Q: How can an antibody cover a patch of nonpolar side chains while accommodating the polar groups scattered through it?

A: Burying nonpolar surface favors binding, but buried polar groups need hydrogen-bond partners. The target posing this problem is TsaB, a subunit of the tRNA threonylcarbamoyltransferase complex, from Candidatus Buchananbacteria. All structures and outcomes here are computed, and none is confirmed by experiment.

Q: The target sequence is: MYLIINTAISKSLEVILAKNSTDFNIREIEGEYKQAENLLPLIKESLNNQHNNLEDIKGIAVVTGPGGFTALRIGVVTANVLAYALNVPVIGLNLTEFSNNEELIAKTMTKLKSTKTGGVVMPEYGREPNIS

The starting antibody Fv is: VH: DVQLQESGPSLVKPSQTLSLTCSVTGDSIKNNYWSWIRKFPGNRLEYMGYVDGADYTYYNPSLKSRISITRDTSKNQYYLDLNSVTTEDTATYYCANFFTIYWGQGTLVTVSA VL: DIVLTQSPATLSVTPGNSVSLSCRASQSVFILLHWYQQKSHESPRLLIKYSKKRESGIPSRFSGSGSGTDFTLSINSVETEDFGMYFCQQLTSFPYTFGGGTKLEIK

Predicted complex (target, then binder):
């Protein structure tokens, strides 16, 4: 199965555990500035609710932005650390690359098939102003 | 593959800025996170902070505004500046990648009058 | 900050015997705990990642276990090359703190 982390949405934290684009579970926590203390507990809770453990994760995706600096750092760094710890590939997806969860999961699966273990993902902190 | 090497002074006077360089070979520093760690006399390790691929930094609160970590991607180097040092900053300083797999050999910096 | 307490501080062992080293966290670190070996005048060497996964090239006599707050590094049939310092590190919450270390020495 695949783990997808999204901390790019304002005032929420979202975790998806997916076997495929039609077989997935979403958990979220609402609340400003709660990502640091809640992300790993939410991942653990999501795995337990699906009767899975960390070793069942075959790849990780994280939404890279745009989003708030601190929230994106927490999500992206957590994804990188877990991918390294589990020895699985990690990929990033920008919010502009998908319109719904099914599309997010499908693109995650496609990108992970061609991604080697050992890489890292960088956050994309916010959109530059259109001030030119 | 990836190798890290610290360089800089071994002796710094109190109140001065401690400045160290980490030279990275075997990979581009653009594509990863890079950290500084120090080991005090008595074997206590402290994670000082890191810099990411977009030049954003995250610093241990214990160092407050004294620490700065910067990069020069054209030289494939990143740097530590620690301001206003005291004898309590005497330690062996290591550069390491974010996941602390690859470590430099370490450089002892003594802060003494 | 998450405090990692390692025990014992020093462990004397005759080569060939087995030992266990403890690391306790002040709050849950999930499974994101790594173990390092550091010999005199060397850099730390990663042994075990995420509580129980041996790093590539690490002898099978090293094993890790635990989750949450209590973690153990086991060394079966200690060899003379194993003497040195052992540290744990958590990677759940910045700053990514280290334990105080266990010195493994010859008895």
């Amino acid at each position: 199965m695949y783990l997808i982390i999204n901390t790019a949405i304002s005032k929420s934290l979202e975790v998806i555990l997916a076997k495929n684009s039609t077989d997935f579970n979403i958990r979220e926590i609402e609340g400003e500035y709660k990502q640091a203390e809640n992300l790993l507990p939410l991942i653990k809770e999501s795995l337990n609710n699906q009767h899975n453990n960390l070793e069942d994760i075959k790849g990780i995706a994280v939404v890279t932005g745009p989003g708030g600096f601190t929230a994106l750092r927490i999500g992206v760094v957590t994804a990188n650390v877990l991918a390294y710890a589990l020895n699985v590939p990690v990929i990033g997806l920008n919010l502009t690359e998908f319109s719904n969860n099914e599309e997010l999961i499908a693109k995650t699966m496609t990108k992970l098939k061609s991604t080697k273990t050992g890489g890292v993902v960088m956050p994309e902190y916010g959109r530059e102003p259109n001030i030119s | 593959d990836v190798q890290l090497q610290e360089s800089g002074p071994s002796l710094v006077k109190p109140s001065q800025t401690l400045s160290l360089t980490c030279s990275v070979t075997g990979d581009s520093i653009k594509n990863n996170y890079w950290s500084w760690i120090r080991k005090f006399p008595g074997n206590r390790l402290e994670y000082m902070g890191y810099v990411d691929g977009a030049d954003y930094t995250y610093y241990n609160p214990s160092l407050k505004s004294r620490i700065s970590i910067t990069r020069d991607t054209s030289k494939n180097q990143y740097y530590l500046d620690l301001n206003s040092v005291t004898t309590e900053d005497t330690a062996t300083y290591y550069c390491a990648n974010f996941f602390t797999i690859y470590w430099g050999q370490g450089t002892l910096v003594t802060v003494s009058a | 900050d998450i405090v990692l307490t390692q025990s014992p501080a020093t462990l004397s062992v005759t080569p060939g015997n087995s030992v266990s080293l403890s690391c306790r966290a002040s709050q849950s670190v999930f499974i994101l705990l790594h173990w390092y070996q550091q010999k005199s005048h060397e850099s730390p060497r990663l042994l075990i990642k995420y509580s129980k996964k041996r790093e590539s090239g690490i002898p099978s006599r090293f094993s890790g276990s635990g989750s949450g707050t209590d973690f153990t590094l086991s060394i079966n049939s200690v060899e003379t090359e194993d003497f040195g310092m052992y540290f744990c590190q958590q990677l759940t919450s910045f700053p990514y703190t280290f334990g105080g270390g266990t010195k493994l020495e010859i008895k």

How are residues identified?

A: Numbering runs sequentially along each chain. Antibody residues are marked heavy or light, and all others are the target's. Each design modifies the incumbent, the best so far, and is compared with it.

Q: What does heavy Y56N do? The tyrosine lies against Phe69 and Tyr125.

A: The design is predicted to bind far more weakly, and no reliable pose emerges. Asparagine probably cannot replace the ring's broad contact in this setting.

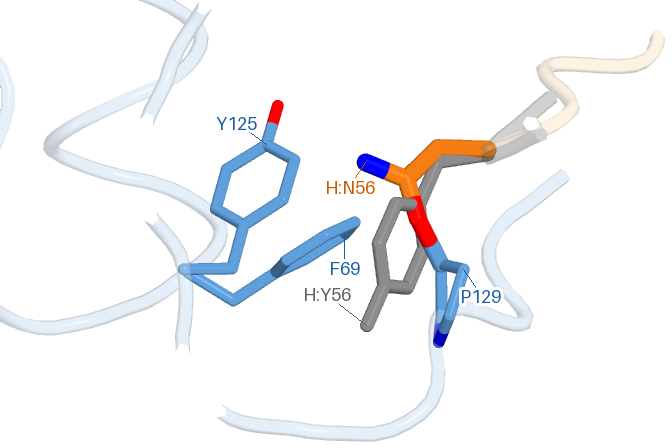
Heavy Y56N near Phe69, Tyr125 and Pro129, with the old side chain gray, the new one orange and target residues blue. The close-ups each come from a single predicted structure, whose polar contacts are dashed; the text follows the consensus of the predictions, so the two can differ.

Q: What about heavy Y33R with light H34W and Y96S? Heavy Tyr33 covers Val120 and Met122 and hydrogen-bonds to the Val121 backbone. Light His34 meets Tyr84, and light Tyr96 grazes Val77.

A: This comes out far behind in the prediction, without a dependable placement. A charge beside nonpolar residues may be costly, but any of the substitutions could be responsible.

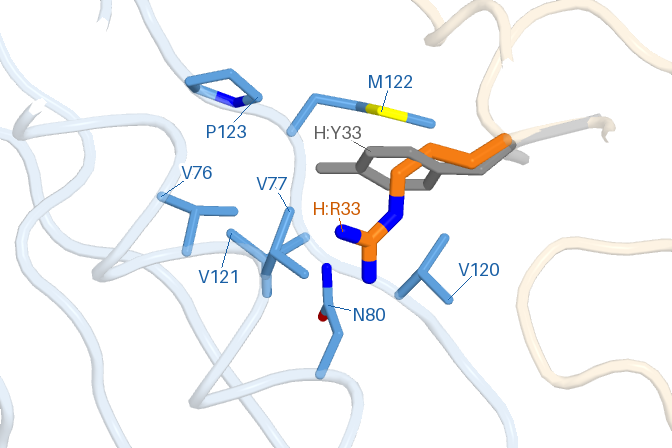
Heavy Y33R, overlaid on the earlier pose, near Val120, Val121 and Met122.

Q: And heavy Y33W and Y56N with light T92A? The tyrosines hold the Val120–Met122 loop, Phe69 and Tyr125, while light Thr92 touches Leu40.

A: Binding is much less likely, by the model, and the pose is uncertain. Heavy Y56N alone does similar damage, so the other substitutions cannot be judged.

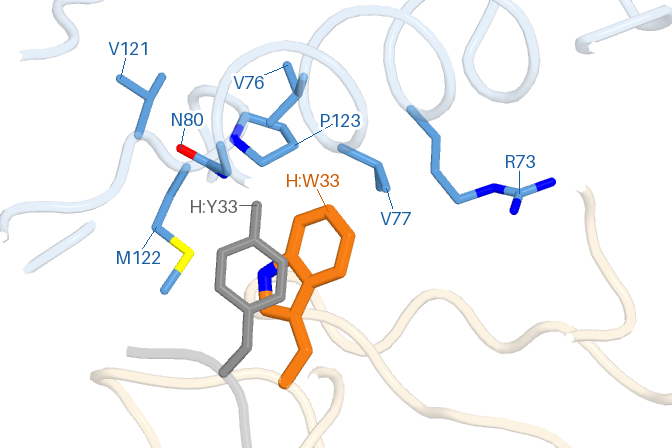
Heavy Y33W near Asn80, Val121 and Met122.

Q: Light Leu32, in CDR-L1, sits against Leu40, Val81 and Leu82. What happens with light L32W?

A: It is expected to be a much weaker binder. No convincing complex forms, perhaps because tryptophan is too bulky for a space that leucine fits.

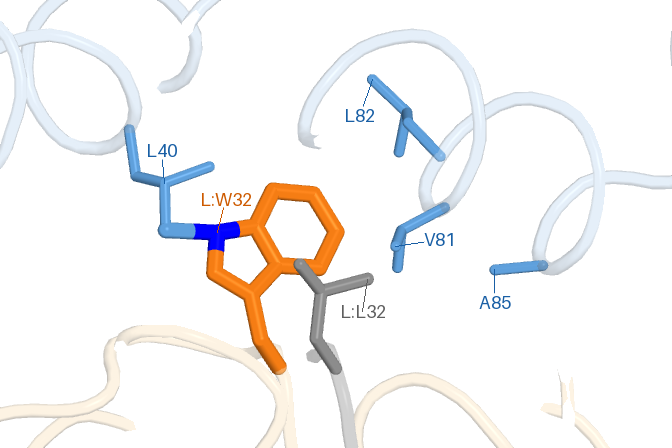
Light L32W among Leu40, Val81, Leu82 and Ala85.

Q: How does heavy N31S fare? The asparagine only brushes Val120 and Met122.

A: The prediction is essentially level, so the incumbent stays. Serine brushes the same residues, while light Tyr50 loses Leu86. A small polar side chain seems sufficient at this edge.

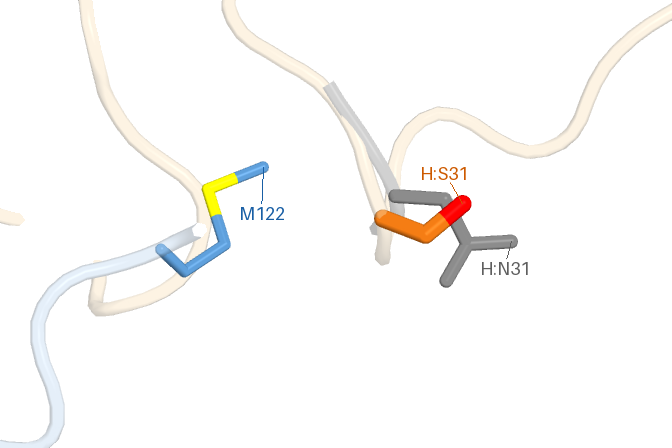
Heavy N31S beside Met122.

Q: Heavy Phe98, in CDR-H3, rests on Val77 and Val81. What follows from heavy F98A?

A: Predicted binding is far weaker, with no trustworthy pose. Removing the ring probably leaves a gap over those helical valines.

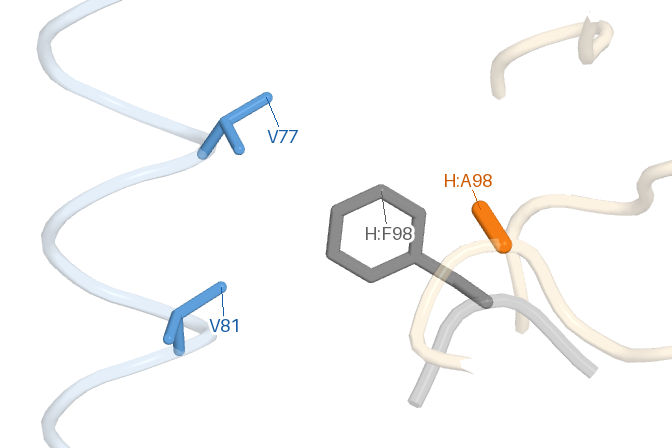
Heavy F98A beside Val77 and Val81.

Q: What of heavy F98Y and F99H with light H34S? Heavy Phe98 covers the valines, heavy Phe99 meets Asn80, Tyr84 and Val120, and light His34 touches Tyr84.

A: The design falls far behind in the prediction and has no settled placement. Together the substitutions plausibly make a largely nonpolar contact too polar, though their separate shares are unknown.

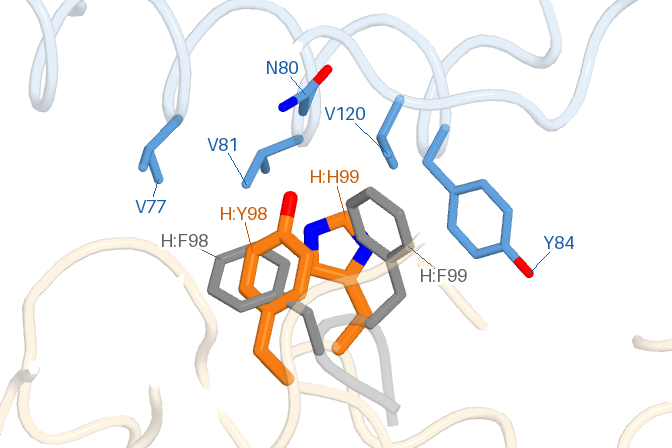
Heavy F99H and F98Y near Val77, Val81 and Tyr84.

Q: Light Phe94, in CDR-L3, makes no consistent target contact. What does light F94L do?

A: It is predicted to bind more tightly and becomes the incumbent. The leucine lies against Arg73, and heavy Asp52 gains contact with Met122. A smaller, more flexible side chain may let the surfaces settle together.

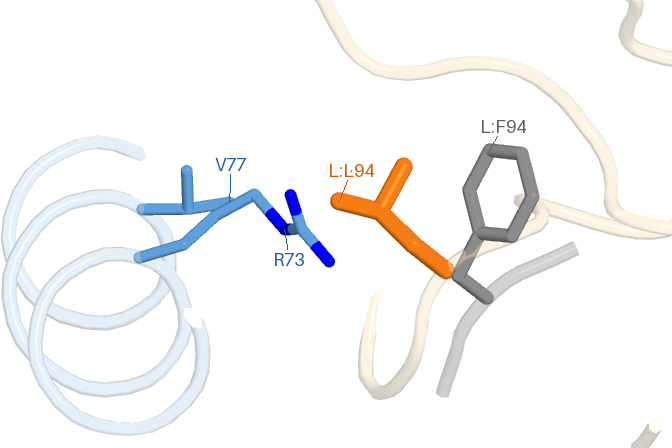
Light F94L near Arg73 and Val77.

Q: What about heavy N31R, where asparagine skims Val120 and Met122?

A: By the model, it is far less likely to bind. Arginine finds no stable contact, although heavy Asn32 gains Val120 and light Phe30 gains Leu82. The contacts do not explain the drop.

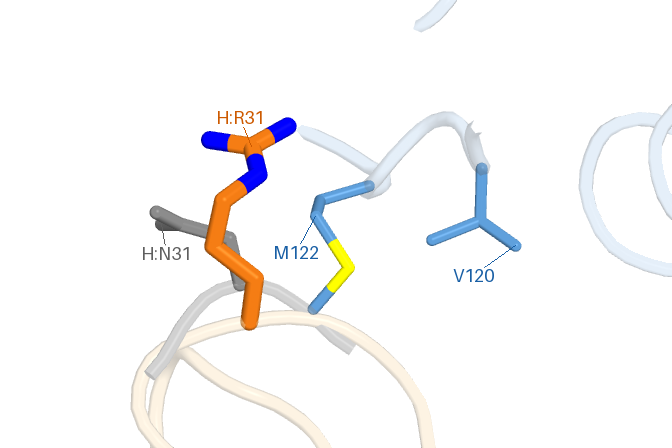
Heavy N31R near Val120 and Met122.

Q: And heavy Y50L, F98W and I101P? Heavy Tyr50 grazes Arg73 and Val77, heavy Phe98 covers Val77 and Val81, and heavy Ile101 touches Tyr84.

A: A much weaker binder is expected, and its pose is unresolved. Tryptophan might crowd the helix, or proline might distort CDR-H3, but neither effect is isolated.

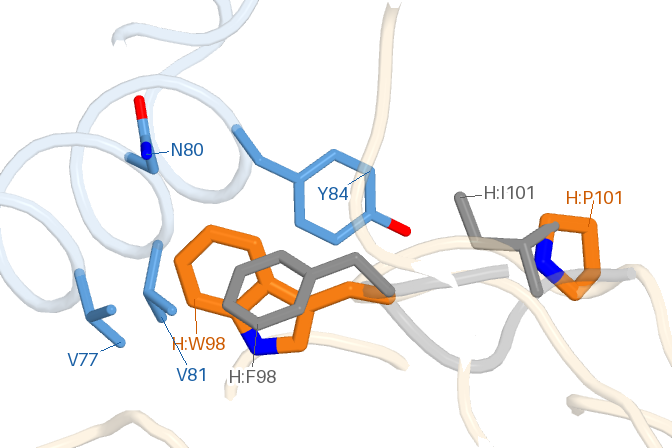
Heavy F98W and I101P, overlaid on the earlier pose, near Val77, Val81 and Tyr84.

Q: How about heavy Y33Q and Y50F with light F30I? Heavy Tyr33 holds the Val120–Met122 loop and now also hydrogen-bonds to Asn80. Heavy Tyr50 skims Arg73 and Val77, and light Phe30 meets Leu40, Lys44 and Leu54.

A: This lands far behind in the prediction, with no credible pose. Losing aromatic contacts on both chains at once is a possible cause.

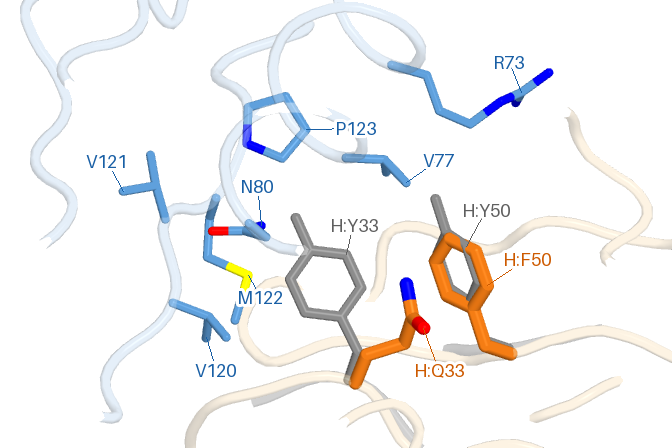
Heavy Y33Q and Y50F, overlaid on the earlier pose, near Arg73, Asn80 and Met122.

Q: Heavy Asp52, in CDR-H2, lies against Met122. What happens with heavy D52I?

A: The design is predicted to bind much more weakly. Isoleucine still touches Met122, but heavy Tyr33 no longer does. The branched side chain may disturb its neighbor's fit despite suiting methionine chemically.

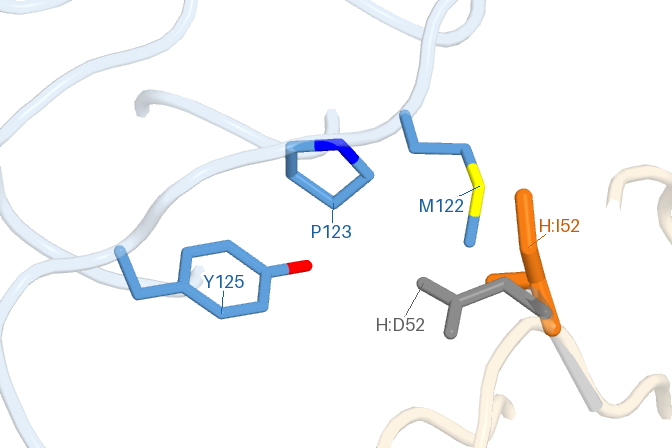
Heavy D52I near Met122, Pro123 and Tyr125.

Q: What about heavy Y56N with light I31F and T92A? Heavy Tyr56 now rests on Tyr125 and Pro129, light Ile31 on Leu54, and light Thr92 on Leu40.

A: This is expected to be a stronger binder, and all three substitutions pass into the new incumbent. Light Phe31 spans Leu54, Leu82, Ala85 and Leu86. Heavy Asn56 hydrogen-bonds to the Pro123 backbone and touches Tyr125, while light Ala92 only grazes Leu40. Wider nonpolar coverage may explain the gain, but no substitution can take sole credit. Heavy Y56N is harmful alone in the starting antibody, so context evidently matters.

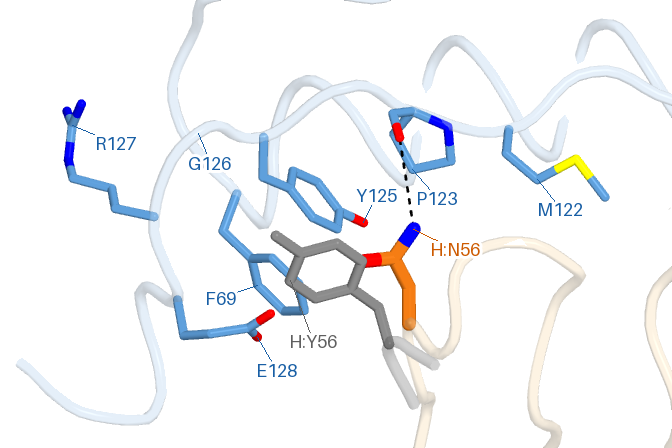
Heavy Y56N near Phe69, Pro123 and Tyr125.

Q: What does light L32S do to the leucine's spot against Leu40, Val81 and Leu82?

A: The model makes binding far less likely and offers no reliable pose. Serine is probably too small and polar. Taken with the tryptophan result, this suggests a need for a medium-sized nonpolar side chain.

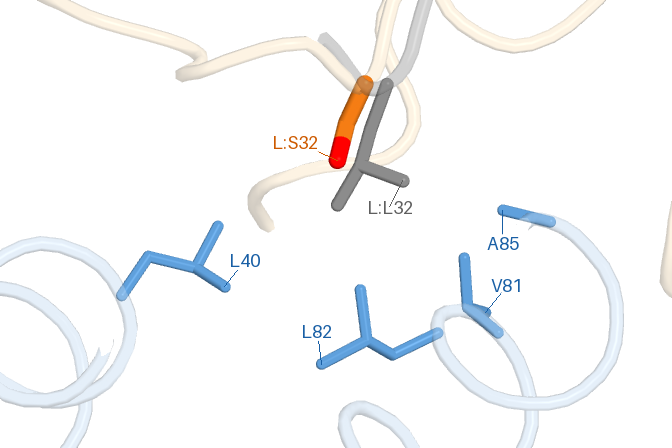
Light L32S among Leu40, Val81, Leu82 and Ala85.

Q: And heavy A54K with light V29I and Y96F? Heavy Ala54 brushes Met122, light Val29 has no regular contact, and light Tyr96 grazes Val77 and Val81.

A: Predicted binding is about unchanged, and the incumbent stands. Heavy Lys54 settles against Met122 and light Phe96 against Val77, while light Ile29 stays clear. Heavy Phe98 loses Val81 and light Phe31 loses Leu82, so gains and losses may cancel.

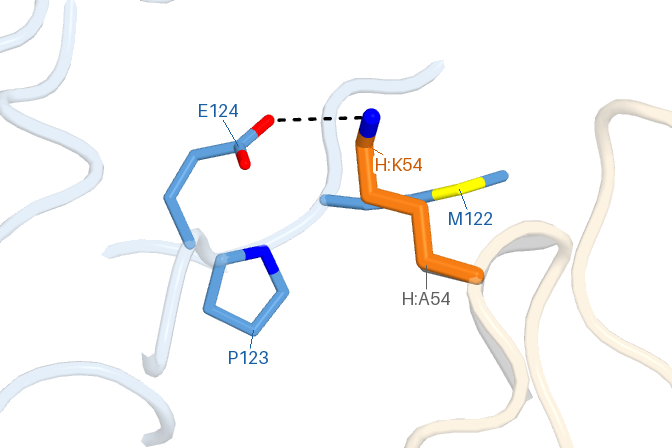
Heavy A54K near Met122, Pro123 and Glu124.

Q: How do heavy Y33F and Y58S fare with light Y96F? Heavy Tyr33 hydrogen-bonds to Asn80 and Val121, heavy Tyr58 lies on Arg73, and light Tyr96 skims the helical valines.

A: The design comes out behind in the prediction. Heavy Phe33 still covers Val120 and Met122 but loses the hydrogen bonds. Heavy Ser58 and light Leu94 touch Arg73, and light Phe96 meets Val77. The missing heavy Tyr33 hydroxyl is a plausible cause, though it is not isolated.

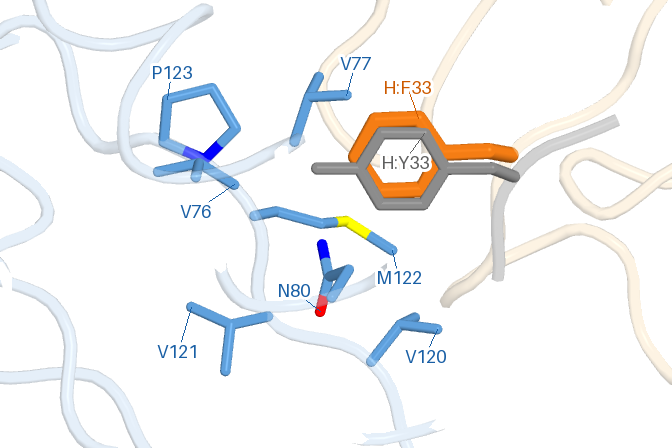
Heavy Y33F near Asn80, Val120, Val121 and Met122.

Q: What about heavy F98Y alone, where phenylalanine covers Val77 and Val81?

A: It is predicted to bind more weakly. Tyrosine keeps the same contacts, so the cost may come from burying a hydroxyl without a partner.

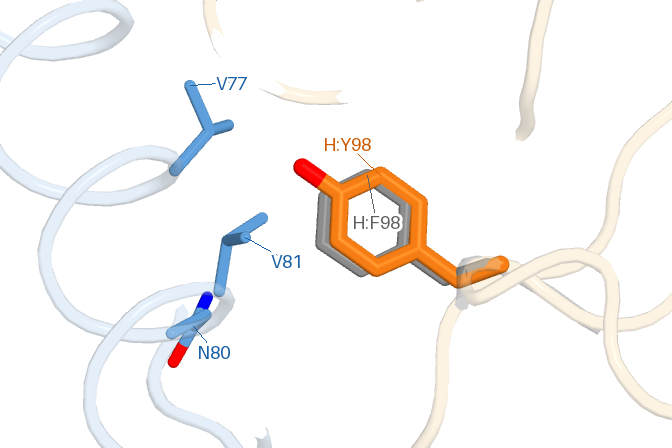
Heavy F98Y near Val77, Asn80 and Val81.

Q: Which design is best overall?

A: The one carrying heavy Y56N and light I31F, T92A and F94L. It comes out far ahead of the start in the prediction, with moderate confidence in its interface.

Its sequence is: VH: DVQLQESGPSLVKPSQTLSLTCSVTGDSIKNNYWSWIRKFPGNRLEYMGYVDGADNTYYNPSLKSRISITRDTSKNQYYLDLNSVTTEDTATYYCANFFTIYWGQGTLVTVSA VL: DIVLTQSPATLSVTPGNSVSLSCRASQSVFFLLHWYQQKSHESPRLLIKYSKKRESGIPSRFSGSGSGTDFTLSINSVETEDFGMYFCQQLASLPYTFGGGTKLEIK

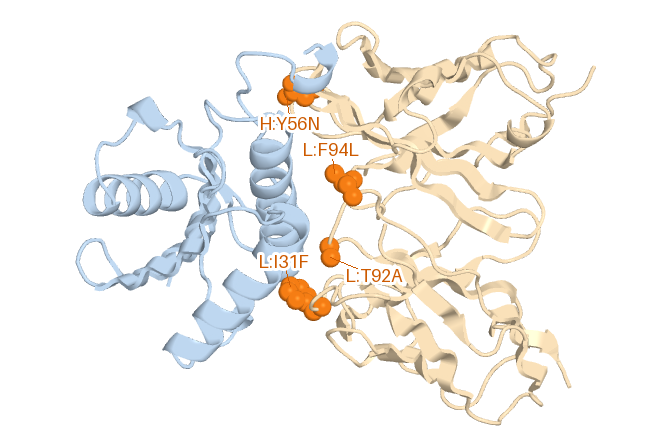
The final complex, with the target pale blue, the binder pale orange and side chains differing from the start as orange spheres.

Q: What does this target want from a binder?

A: The predictions favor closely fitted nonpolar side chains over its helices: phenylalanine at heavy 98 on Val77 and Val81, and leucine at light 32 against Leu40, Val81 and Leu82. Leucine is also preferred to phenylalanine at light 94, ending up against Val77. Heavy Phe99 and light Phe30 and Phe31 extend this cover, although their individual contributions are not isolated.

Along the target's loop, the favored design pairs packing with backbone hydrogen bonds, from heavy Tyr33 to Val121 and from heavy Asn56 to Pro123. That asparagine is supported only alongside the light-chain substitutions.

The predictions argue against shrinking heavy Phe98 or adding a hydroxyl to it, making light Leu32 much bulkier or small and polar, and placing arginine at heavy 31 or isoleucine at heavy 52.